Antibody substitutions against a Paenibacillaceae cupin domain protein

Target, a cupin domain protein from Paenibacillaceae: MPRFDEWHASGPGIERKIFPPGETIMSMMAKLRAGAVGAAHSHPHEQLTFVVSGRLRLEMNGALSVAEAGEQFVIPGGAVHEVTALADTVVVETFTPLRADLLATIADDE

Starting antibody Fv, with heavy (H:) and light (L:) chains each numbered sequentially: VH: QVQLVQSGAEVKKPGASVKVSCKAFGYTDTYHQMHWVRQAPGQGLEWVGWILTDAGVTNYAQKFQGRVTMTRDTSISTAYMELSRLRSDDTAVYYCARLPGGINAFDIWGQGTMVTVSS VL: DIQMTQSPSSVSASVGDRVTIACRASESLYKFLNWYQQRPGKAPQLLIYAASNLQSGVPSRFSGSGSGTDFTLTINSLQPEDFATYYCQQAGDVDATFGGGTKLEIK

Co-folded model of the target and the binder:
Amino acid sequence: MPRFDEWHASGPGIERKIFPPGETIMSMMAKLRAGAVGAAHSHPHEQLTFVVSGRLRLEMNGALSVAEAGEQFVIPGGAVHEVTALADTVVVETFTPLRADLLATIADDE
Amino acid sequence: QVQLVQSGAEVKKPGASVKVSCKAFGYTDTYHQMHWVRQAPGQGLEWVGWILTDAGVTNYAQKFQGRVTMTRDTSISTAYMELSRLRSDDTAVYYCARLPGGINAFDIWGQGTMVTVSS
Amino acid sequence: DIQMTQSPSSVSASVGDRVTIACRASESLYKFLNWYQQRPGKAPQLLIYAASNLQSGVPSRFSGSGSGTDFTLTINSLQPEDFATYYCQQAGDVDATFGGGTKLEIK
């Protein structure tokens, strides 16, 4: 099982590193190789996806948009969204409220 | 219903180039990876590369770097694979195959295009 | 590049038999491995994705298992239409590589 602050594979061409959460908000990093797809999904949590480096395409509400380094997507709670890396890409994703499903994947320190 | 229809068989001499087309039909979501996979007679499947049809970004297997070019024309929903400096061991059926984001597997394949390279 | 080793290269079997086909990856794919069936003269068709999920329309006699580097396709109670070549394909990265194939022939 993955640990906080450690990289682990989370999908084809995708790794993520989940940071220890705050009280109501949490973040993780993801690395996506060019062509990697974050499969279409939704969650009730509001999400910010900030592009640290690279170029990311978002498909949401039937529309495509692109963010490059220094740019950010806002994904409302409940919105179905899919991302594709158009280059090797690093993002920070931030969620509120906490993603209990993601936190459940984290191994205990023992 | 989604279909991928490829251009017809080609006979080429060594040193020539070939360009195979793959036209998508019945497709309402516009932009996925289009992969190309070839199969020499009596042999297994060999991945050639992909193109993201909306952005034009490509990724080629190392074996084909420098000889393959993948392009697309979004106005007619068509992807292309061009292979240059052909040799006899390029004789194969060339397939296009769609990779949708949801399942990350080739769910729809074209019918294949036989390319024969002979002197 | 992820190397895929598929075994056996061929198998001879009778209708009603149980057949297993193995696929090994050079590095962990987690569960991201796909299986395809190719009948003679036809394009490949997706059978199983993400190691164990049957594609729509695939009979339940097909099953997939495994994770990490070792994966298995099982055909329970072989039918005449199952005589074909089977390929595994790694989906653990942004490229795709296939195993060498397993030809399933009638005994």
């Amino acid at each position: 099982m993955p640990r906080f602050d450690e990289w682990h594979a989370s999908g084809p061409g995708i790794e993520r590193k989940i940071f220890p959460p705050g009280e109501t908000i949490m973040s993780m990093m993801a690395k996506l190789r060019a062509g990697a797809v974050g499969a279409a999904h939704s969650h009730p949590h509001e999400q910010l996806t900030f592009v640290v480096s690279g170029r990311l395409r978002l498909e949401m509400n039937g529309a495509l948009s692109v963010a490059e380094a220094g740019e950010q997507f806002v994904i409302p709670g409940g919105a179905v969204h899919e991302v594709t890396a158009l280059a090797d890409t690093v993002v920070v994703e931030t969620f509120t409220p906490l993603r209990a499903d993601l936190l459940a994947t984290i191994a205990d320190d023992e | 219903q989604v279909q991928l229809v490829q251009s017809g068989a080609e006979v080429k001499k060594p040193g020539a180039s070939v360009k195979v087309s793959c036209k998508a039909f019945g497709y309402t979501d516009t932009y996925h990876q289009m992969h190309w996979v070839r199969q020499a007679p009596g042999q297994g499947l060999e991945w050639v590369g992909w193109i993201l049809t909306d952005a034009g970004v490509t990724n080629y297997a190392q074996k084909f770097q420098g000889r393959v070019t993948m392009t697309r024309d979004t106005s007619i929903s068509t992807a292309y694979m061009e292979l240059s400096r052909l040799r006899s061991d390029d004789t194969a059926v060339y397939y296009c195959a769609r990779l949708p984001g949801g399942i990350n597997a080739f769910d729809i394949w074209g019918q294949g295009t036989m390319v024969t390279v002979s002197s | 590049d992820i190397q895929m080793t598929q075994s056996p290269s061929s198998v001879s079997a009778s209708v009603g038999d149980r057949v297993t086909i193995a696929c090994r990856a050079s590095e962990s794919l987690y569960k991201f491995l796909n299986w395809y069936q190719q009948r003679p003269g036809k394009a490949p068709q997706l059978l199983i994705y993400a190691a164990s999920n049957l594609q729509s329309g695939v009979p339940s006699r097909f099953s997939g298992s495994g994770s990490g580097t070792d994966f298995t396709l099982t055909i329970n109670s072989l039918q005449p239409e199952d005589f074909a070549t089977y390929y595994c394909q790694q989906a653990g990265d942004v490229d795709a590589t296939f195993g060498g194939g397993t030809k399933l022939e009638i005994k």

All structures and substitution effects here are computed predictions, not measurements.

Mutant 1 changes H:Gly101, which grazes target Val37, Ala39 and Glu82, to Arg. Is the binder predicted to hold the target more firmly?

Result: No, less firmly, so the start remains the working design. Arginine forms salt bridges with target Glu59 and Glu82, but accommodating its bulk may cost more than they return.

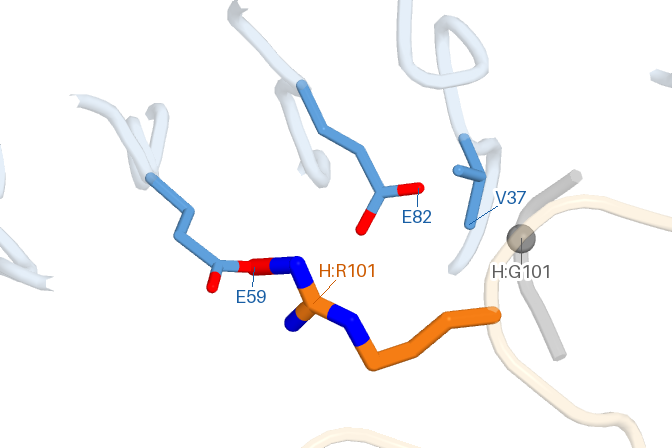
H:Gly101 to Arg near target Val37, Glu59 and Glu82, with the old residue gray, the new orange and the target blue. These views use one predicted model apiece and draw its polar contacts as dashes; some don't hold up in repeat predictions, and the text doesn't count them.

Mutant 2 changes L:Phe32, which rests against target Gly11 and Pro12, to Tyr. Would this be a step backward in predicted binding?

Result: No, more like standing still. Tyrosine keeps both contacts, and its hydroxyl apparently adds little. Phenylalanine stays.

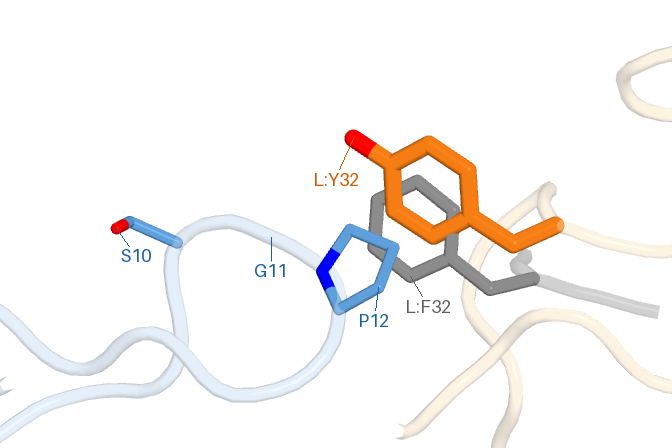
L:Phe32 to Tyr near target Ser10, Gly11 and Pro12.

Mutant 3 changes L:Val94, nestled against target Arg33 and Ala36, to Thr. Is the modelled binder better, worse or equivalent?

Result: Worse. Threonine keeps those contacts and hydrogen-bonds to the target Ala34 backbone, while H:Tyr31 gains contact with target Glu59. Burying a hydroxyl may cost more than the bond repays.

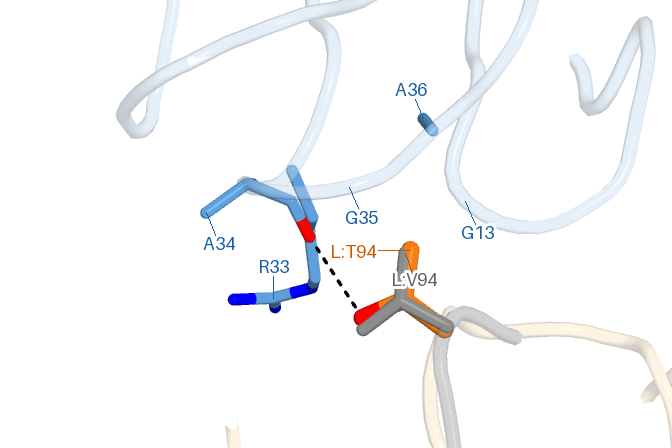
L:Val94 to Thr near target Arg33, Ala34 and Ala36.

Mutant 4 changes L:Tyr30, which leans on target Ala9, to Ala. Can this be regarded as beneficial for predicted engagement?

Result: No, it is inconsequential, and tyrosine stays. Alanine makes no lasting contact, while H:Tyr31 meets target Glu59. The contact with target Ala9 seems dispensable.

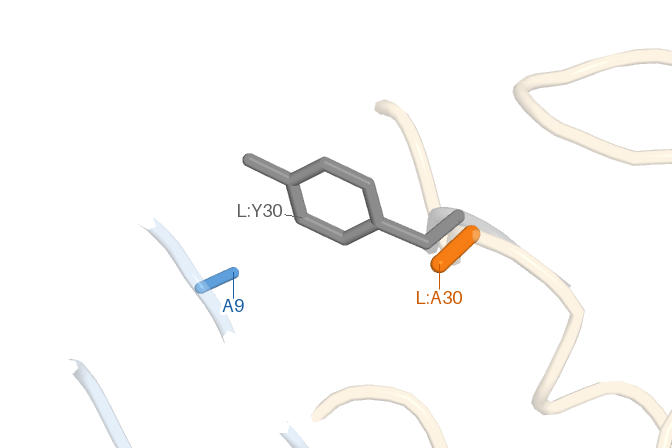
L:Tyr30 to Ala near target Ala9.

Mutant 5 changes H:Ala55, which touches target Leu86, to Gln. Would adopting it improve predicted binding?

Result: No, it is a lateral change and is not kept. Glutamine retains the contact and hydrogen-bonds to target Arg55, perhaps merely replacing bonds to water.

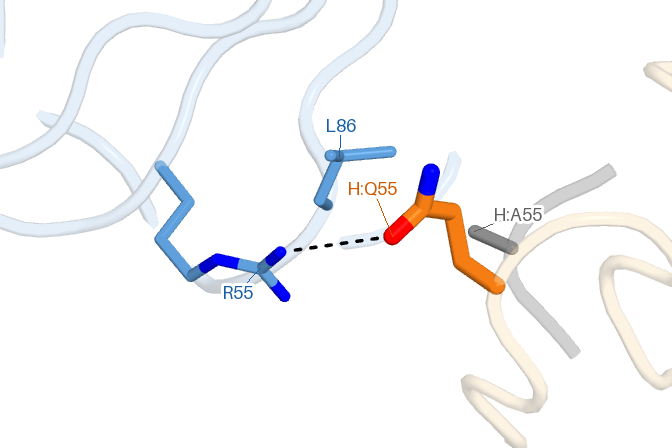
H:Ala55 to Gln near target Arg55 and Leu86.

Mutant 6 changes L:Phe32, the ring against target Gly11 and Pro12, to Ser. Would the modelled binder hold on more firmly?

Result: No, far less firmly. No reliable bound arrangement emerges, so new contacts cannot be assigned. Serine probably lacks the surface to replace the ring.

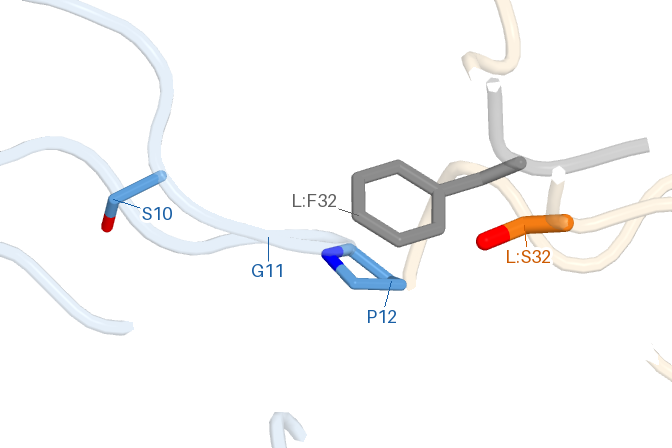
L:Phe32 to Ser near target Ser10, Gly11 and Pro12.

Mutant 7 changes H:Leu52, which sits against target Thr84, to Ile. Is this predicted to be a step backward?

Result: No, a step forward, and it becomes the working design. Isoleucine contacts target Leu86 instead, suggesting that branching nearer the backbone suits this more hydrophobic partner.

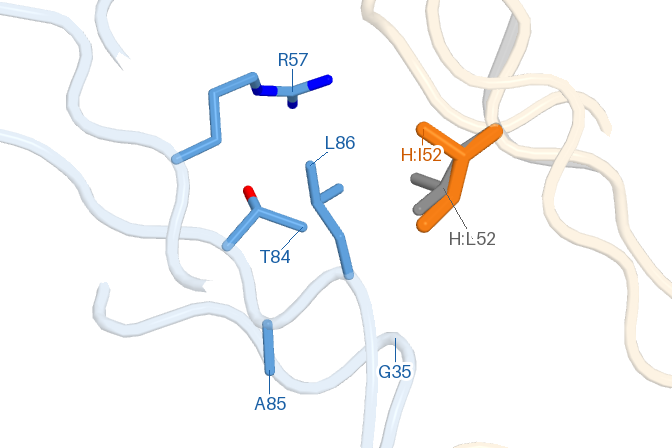
H:Leu52 to Ile near target Thr84, Ala85 and Leu86.

Mutant 8 changes H:Gly101, now just brushing target Glu82, to Asn. Does the prediction give a better, worse or equivalent binder?

Result: Equivalent, so glycine stays. Asparagine touches and hydrogen-bonds to target Glu82, a gain possibly offset by shedding water and losing glycine's flexibility.

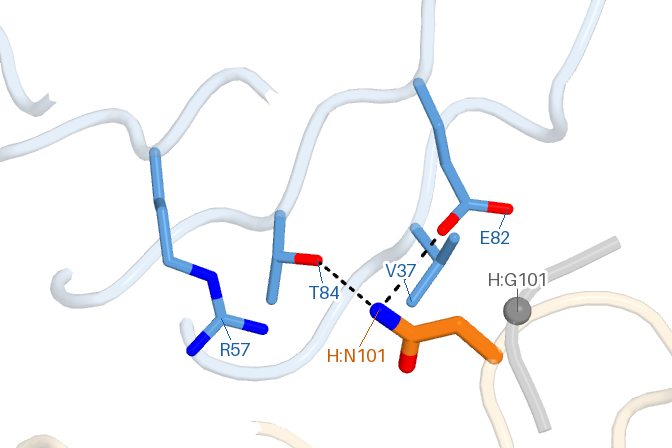
H:Gly101 to Asn near target Val37, Arg57, Glu82 and Thr84.

Mutant 9 changes L:Phe32, still against target Gly11 and Pro12, to Tyr, now with H:Ile52 present. Does this benefit computed engagement?

Result: No, it is inconsequential, and phenylalanine stays. Both contacts persist, suggesting that either ring serves.

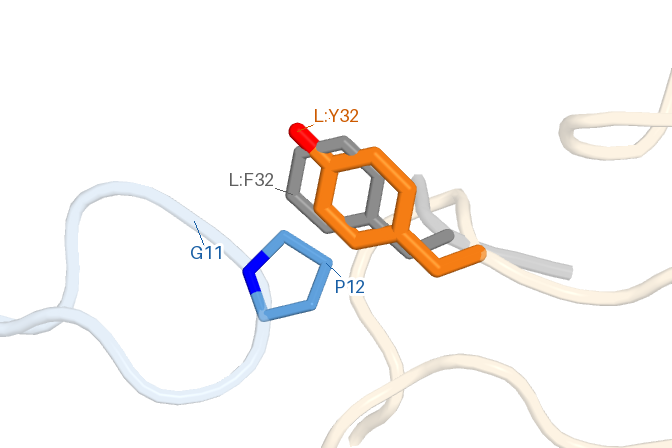
L:Phe32 to Tyr near target Gly11 and Pro12.

Mutant 10 combines H:Asp54 to Glu with H:Gly101 to Asn. The aspartate lies against target Arg57 and forms a salt bridge with it, while the glycine skims target Glu82. Would this pair improve on the working design's predicted binding?

Result: No, a large setback. Glutamate keeps the bridge but loses the packing, and asparagine contacts target Glu82. Since H:Asn101 alone is neutral, the longer acid is the likely cause, by itself or in combination.

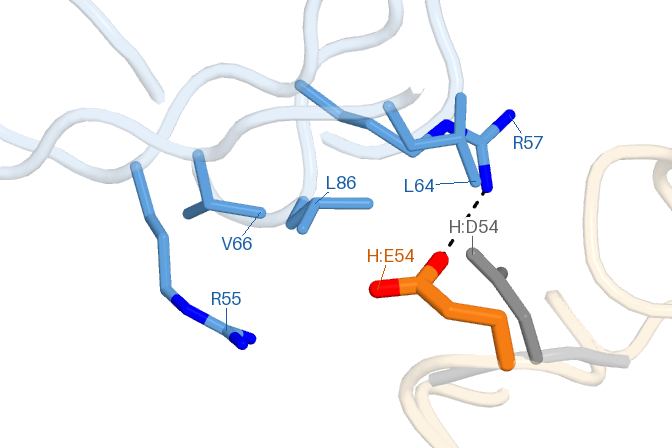
H:Asp54 to Glu near target Arg55, Arg57 and Leu64.

Mutant 11 changes L:Phe32, which covers target Gly11 and Pro12, to Ile. Is a firmer hold expected?

Result: No, a far weaker one. Isoleucine reaches only target Pro12, and H:Asp54 loses its packing against target Arg57, although L:Tyr30 and L:Asp93 gain packing against target Ala9 and Arg33, respectively. A flat ring seems to matter beyond hydrophobicity alone.

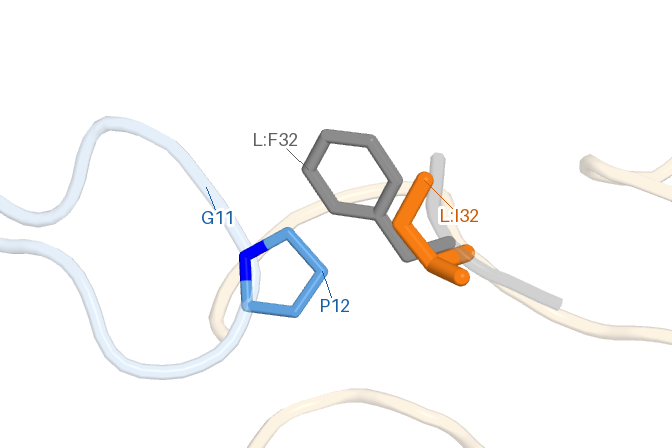
L:Phe32 to Ile near target Gly11 and Pro12.

Mutant 12 changes H:Asp54, the salt-bridge partner of target Arg57, to Trp. Would this be a step backward in the model?

Result: Yes, predicted binding worsens sharply, and the binder cannot be placed with confidence. Lost charge and added bulk may both contribute.

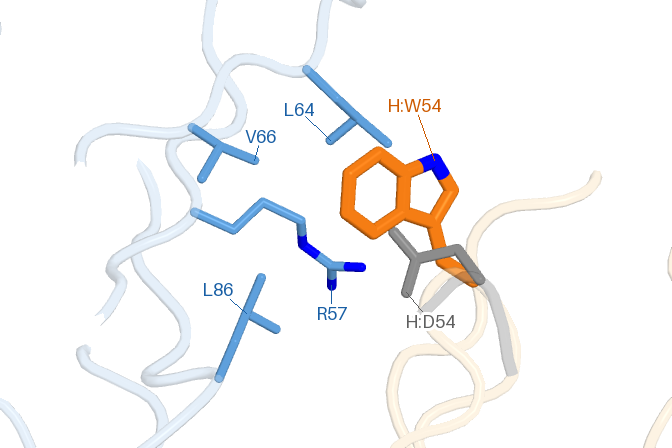
H:Asp54 to Trp near target Arg57, Leu64, Val66 and Leu86.

Mutant 13 combines H:Tyr31 to Phe with L:Gly92 to Leu. The tyrosine lies against target Arg57, Glu59 and Leu64, hydrogen-bonding to Glu59 and, through its own backbone, to Arg57. The glycine grazes target Pro12 and Gly13. Is the predicted binder better, worse or equivalent?

Result: Far worse. Phenylalanine keeps the packing but neither hydrogen bond, while leucine bonds backbone to backbone with target Gly13. H:Ile52 and H:Asp54 lose packing against target Leu86 and Arg57, while H:Gln33 and L:Tyr30 gain it against target Gly35 and Ala9. The binder may shift, but neither substitution can be singled out.

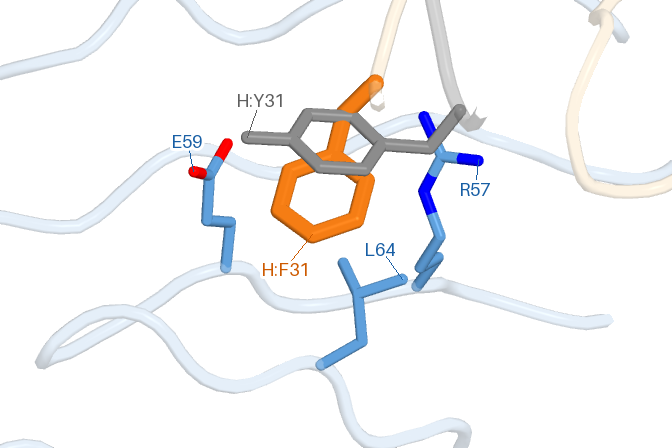
H:Tyr31 to Phe near target Arg57, Glu59 and Leu64.

Mutant 14 combines H:Asp29 to Phe with H:Thr53 to Pro, in the first and second heavy-chain binding loops. Neither old residue steadily touches the target. Can the pair be regarded as beneficial for predicted engagement?

Result: Yes, it is beneficial, and both enter the working design. Neither new residue makes steady contact, but the H:Thr30 backbone hydrogen-bonds to target Arg57, H:Tyr31 bonds to the target Gly62 backbone, and H:Asp54 meets target Leu64. The pair may reshape the loops, though each substitution's share is unknown.

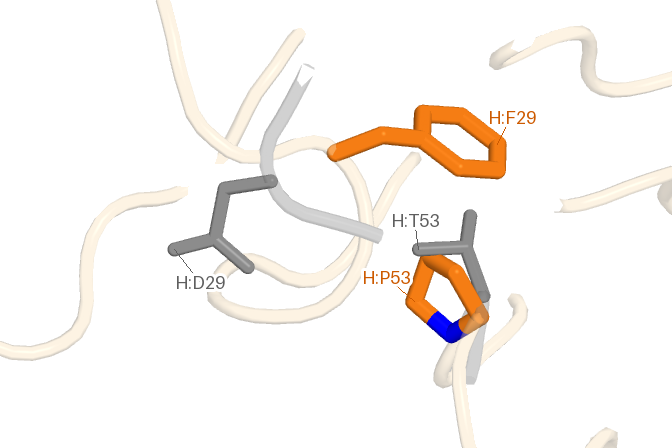
H:Asp29 to Phe and H:Thr53 to Pro, with no target residue near enough to draw.

Mutant 15 changes L:Val94, which adjoins target Arg33 and Ala36, to Ser. Would switching to it improve modelled binding?

Result: No, a large setback. Serine trades those contacts for target Gly35 and a hydrogen bond to the target Ala34 backbone. Elsewhere, H:Asn104 settles against target Pro12, and L:Gly92 bonds backbone to backbone with target Gly13. As with threonine, a hydroxyl seems a poor exchange for nonpolar surface.

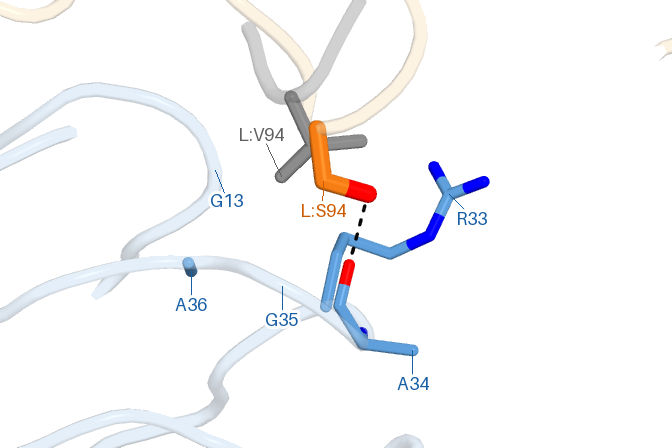
L:Val94 to Ser near target Arg33, Ala34, Gly35 and Ala36.

Mutant 16 changes H:Asn104, in the third heavy-chain loop and scarcely reaching target Pro12, to Tyr. Is the binder predicted to hold on more firmly?

Result: Yes, more firmly, and this becomes the working design. Tyrosine lies against target Pro12, Val37 and Ala39 and hydrogen-bonds to the backbones of the latter two. Its ring probably covers a nonpolar patch while positioning the hydroxyl.

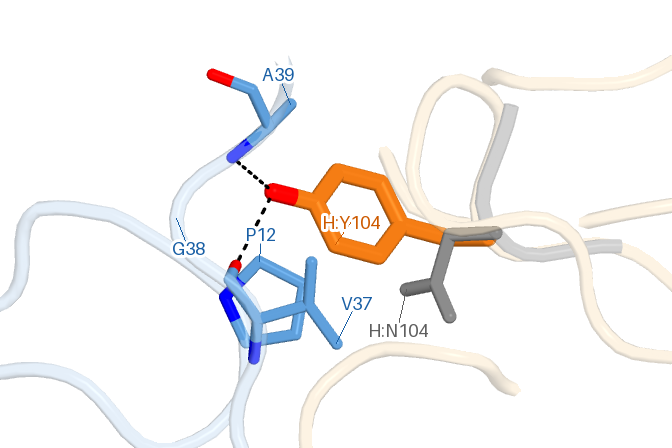
H:Asn104 to Tyr near target Pro12, Val37, Gly38 and Ala39.

Mutant 17 changes H:Asp54, which touches target Arg57 and Leu64 and pairs with the arginine's charge, to Leu. Would predicted binding take a step backward?

Result: Yes, it worsens greatly. Leucine touches both residues but cannot form the salt bridge, suggesting that packing alone is insufficient.

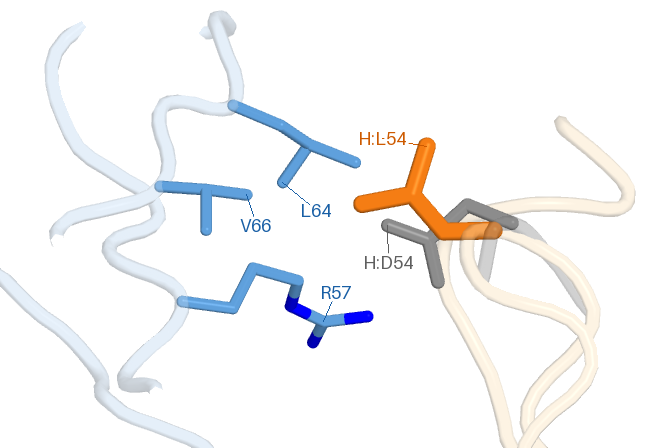
H:Asp54 to Leu near target Arg57, Leu64 and Val66.

The best design overall is mutant 16, which carries H:Phe29, H:Ile52, H:Pro53 and H:Tyr104. Its interface is confidently modelled, and its predicted binding is far better than the start's.

Final sequence: VH: QVQLVQSGAEVKKPGASVKVSCKAFGYTFTYHQMHWVRQAPGQGLEWVGWIIPDAGVTNYAQKFQGRVTMTRDTSISTAYMELSRLRSDDTAVYYCARLPGGIYAFDIWGQGTMVTVSS VL: DIQMTQSPSSVSASVGDRVTIACRASESLYKFLNWYQQRPGKAPQLLIYAASNLQSGVPSRFSGSGSGTDFTLTINSLQPEDFATYYCQQAGDVDATFGGGTKLEIK

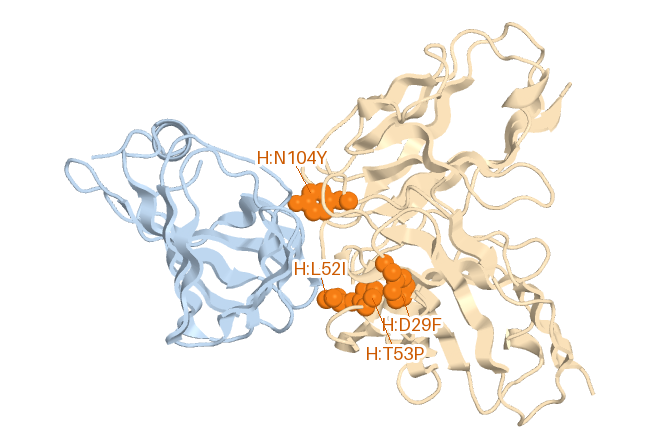
The final complex, with the target pale blue, the binder pale orange and side chains that differ from the start as orange spheres.

Against this target, the predictions favor a short acid at H:54 facing target Arg57, with H:Thr30 and H:Tyr31 hydrogen-bonding alongside. They favor an aromatic ring at L:32 on target Pro12, tyrosine at H:104 across target Pro12, Val37 and Ala39, isoleucine at H:52 against target Leu86, and nonpolar valine at L:94 against target Arg33, Gly35 and Ala36. H:Phe29 and H:Pro53 help as a pair, apparently indirectly. H:Gln33, H:Trp50, H:Val57 and L:Asp93 also contact the target, but alternatives there are untested.

The predictions disfavor lengthening or neutralizing H:Asp54, removing the ring at L:32, placing small polar residues at L:94 and putting arginine at H:101. An extra hydrogen bond or salt bridge does not by itself ensure better predicted binding.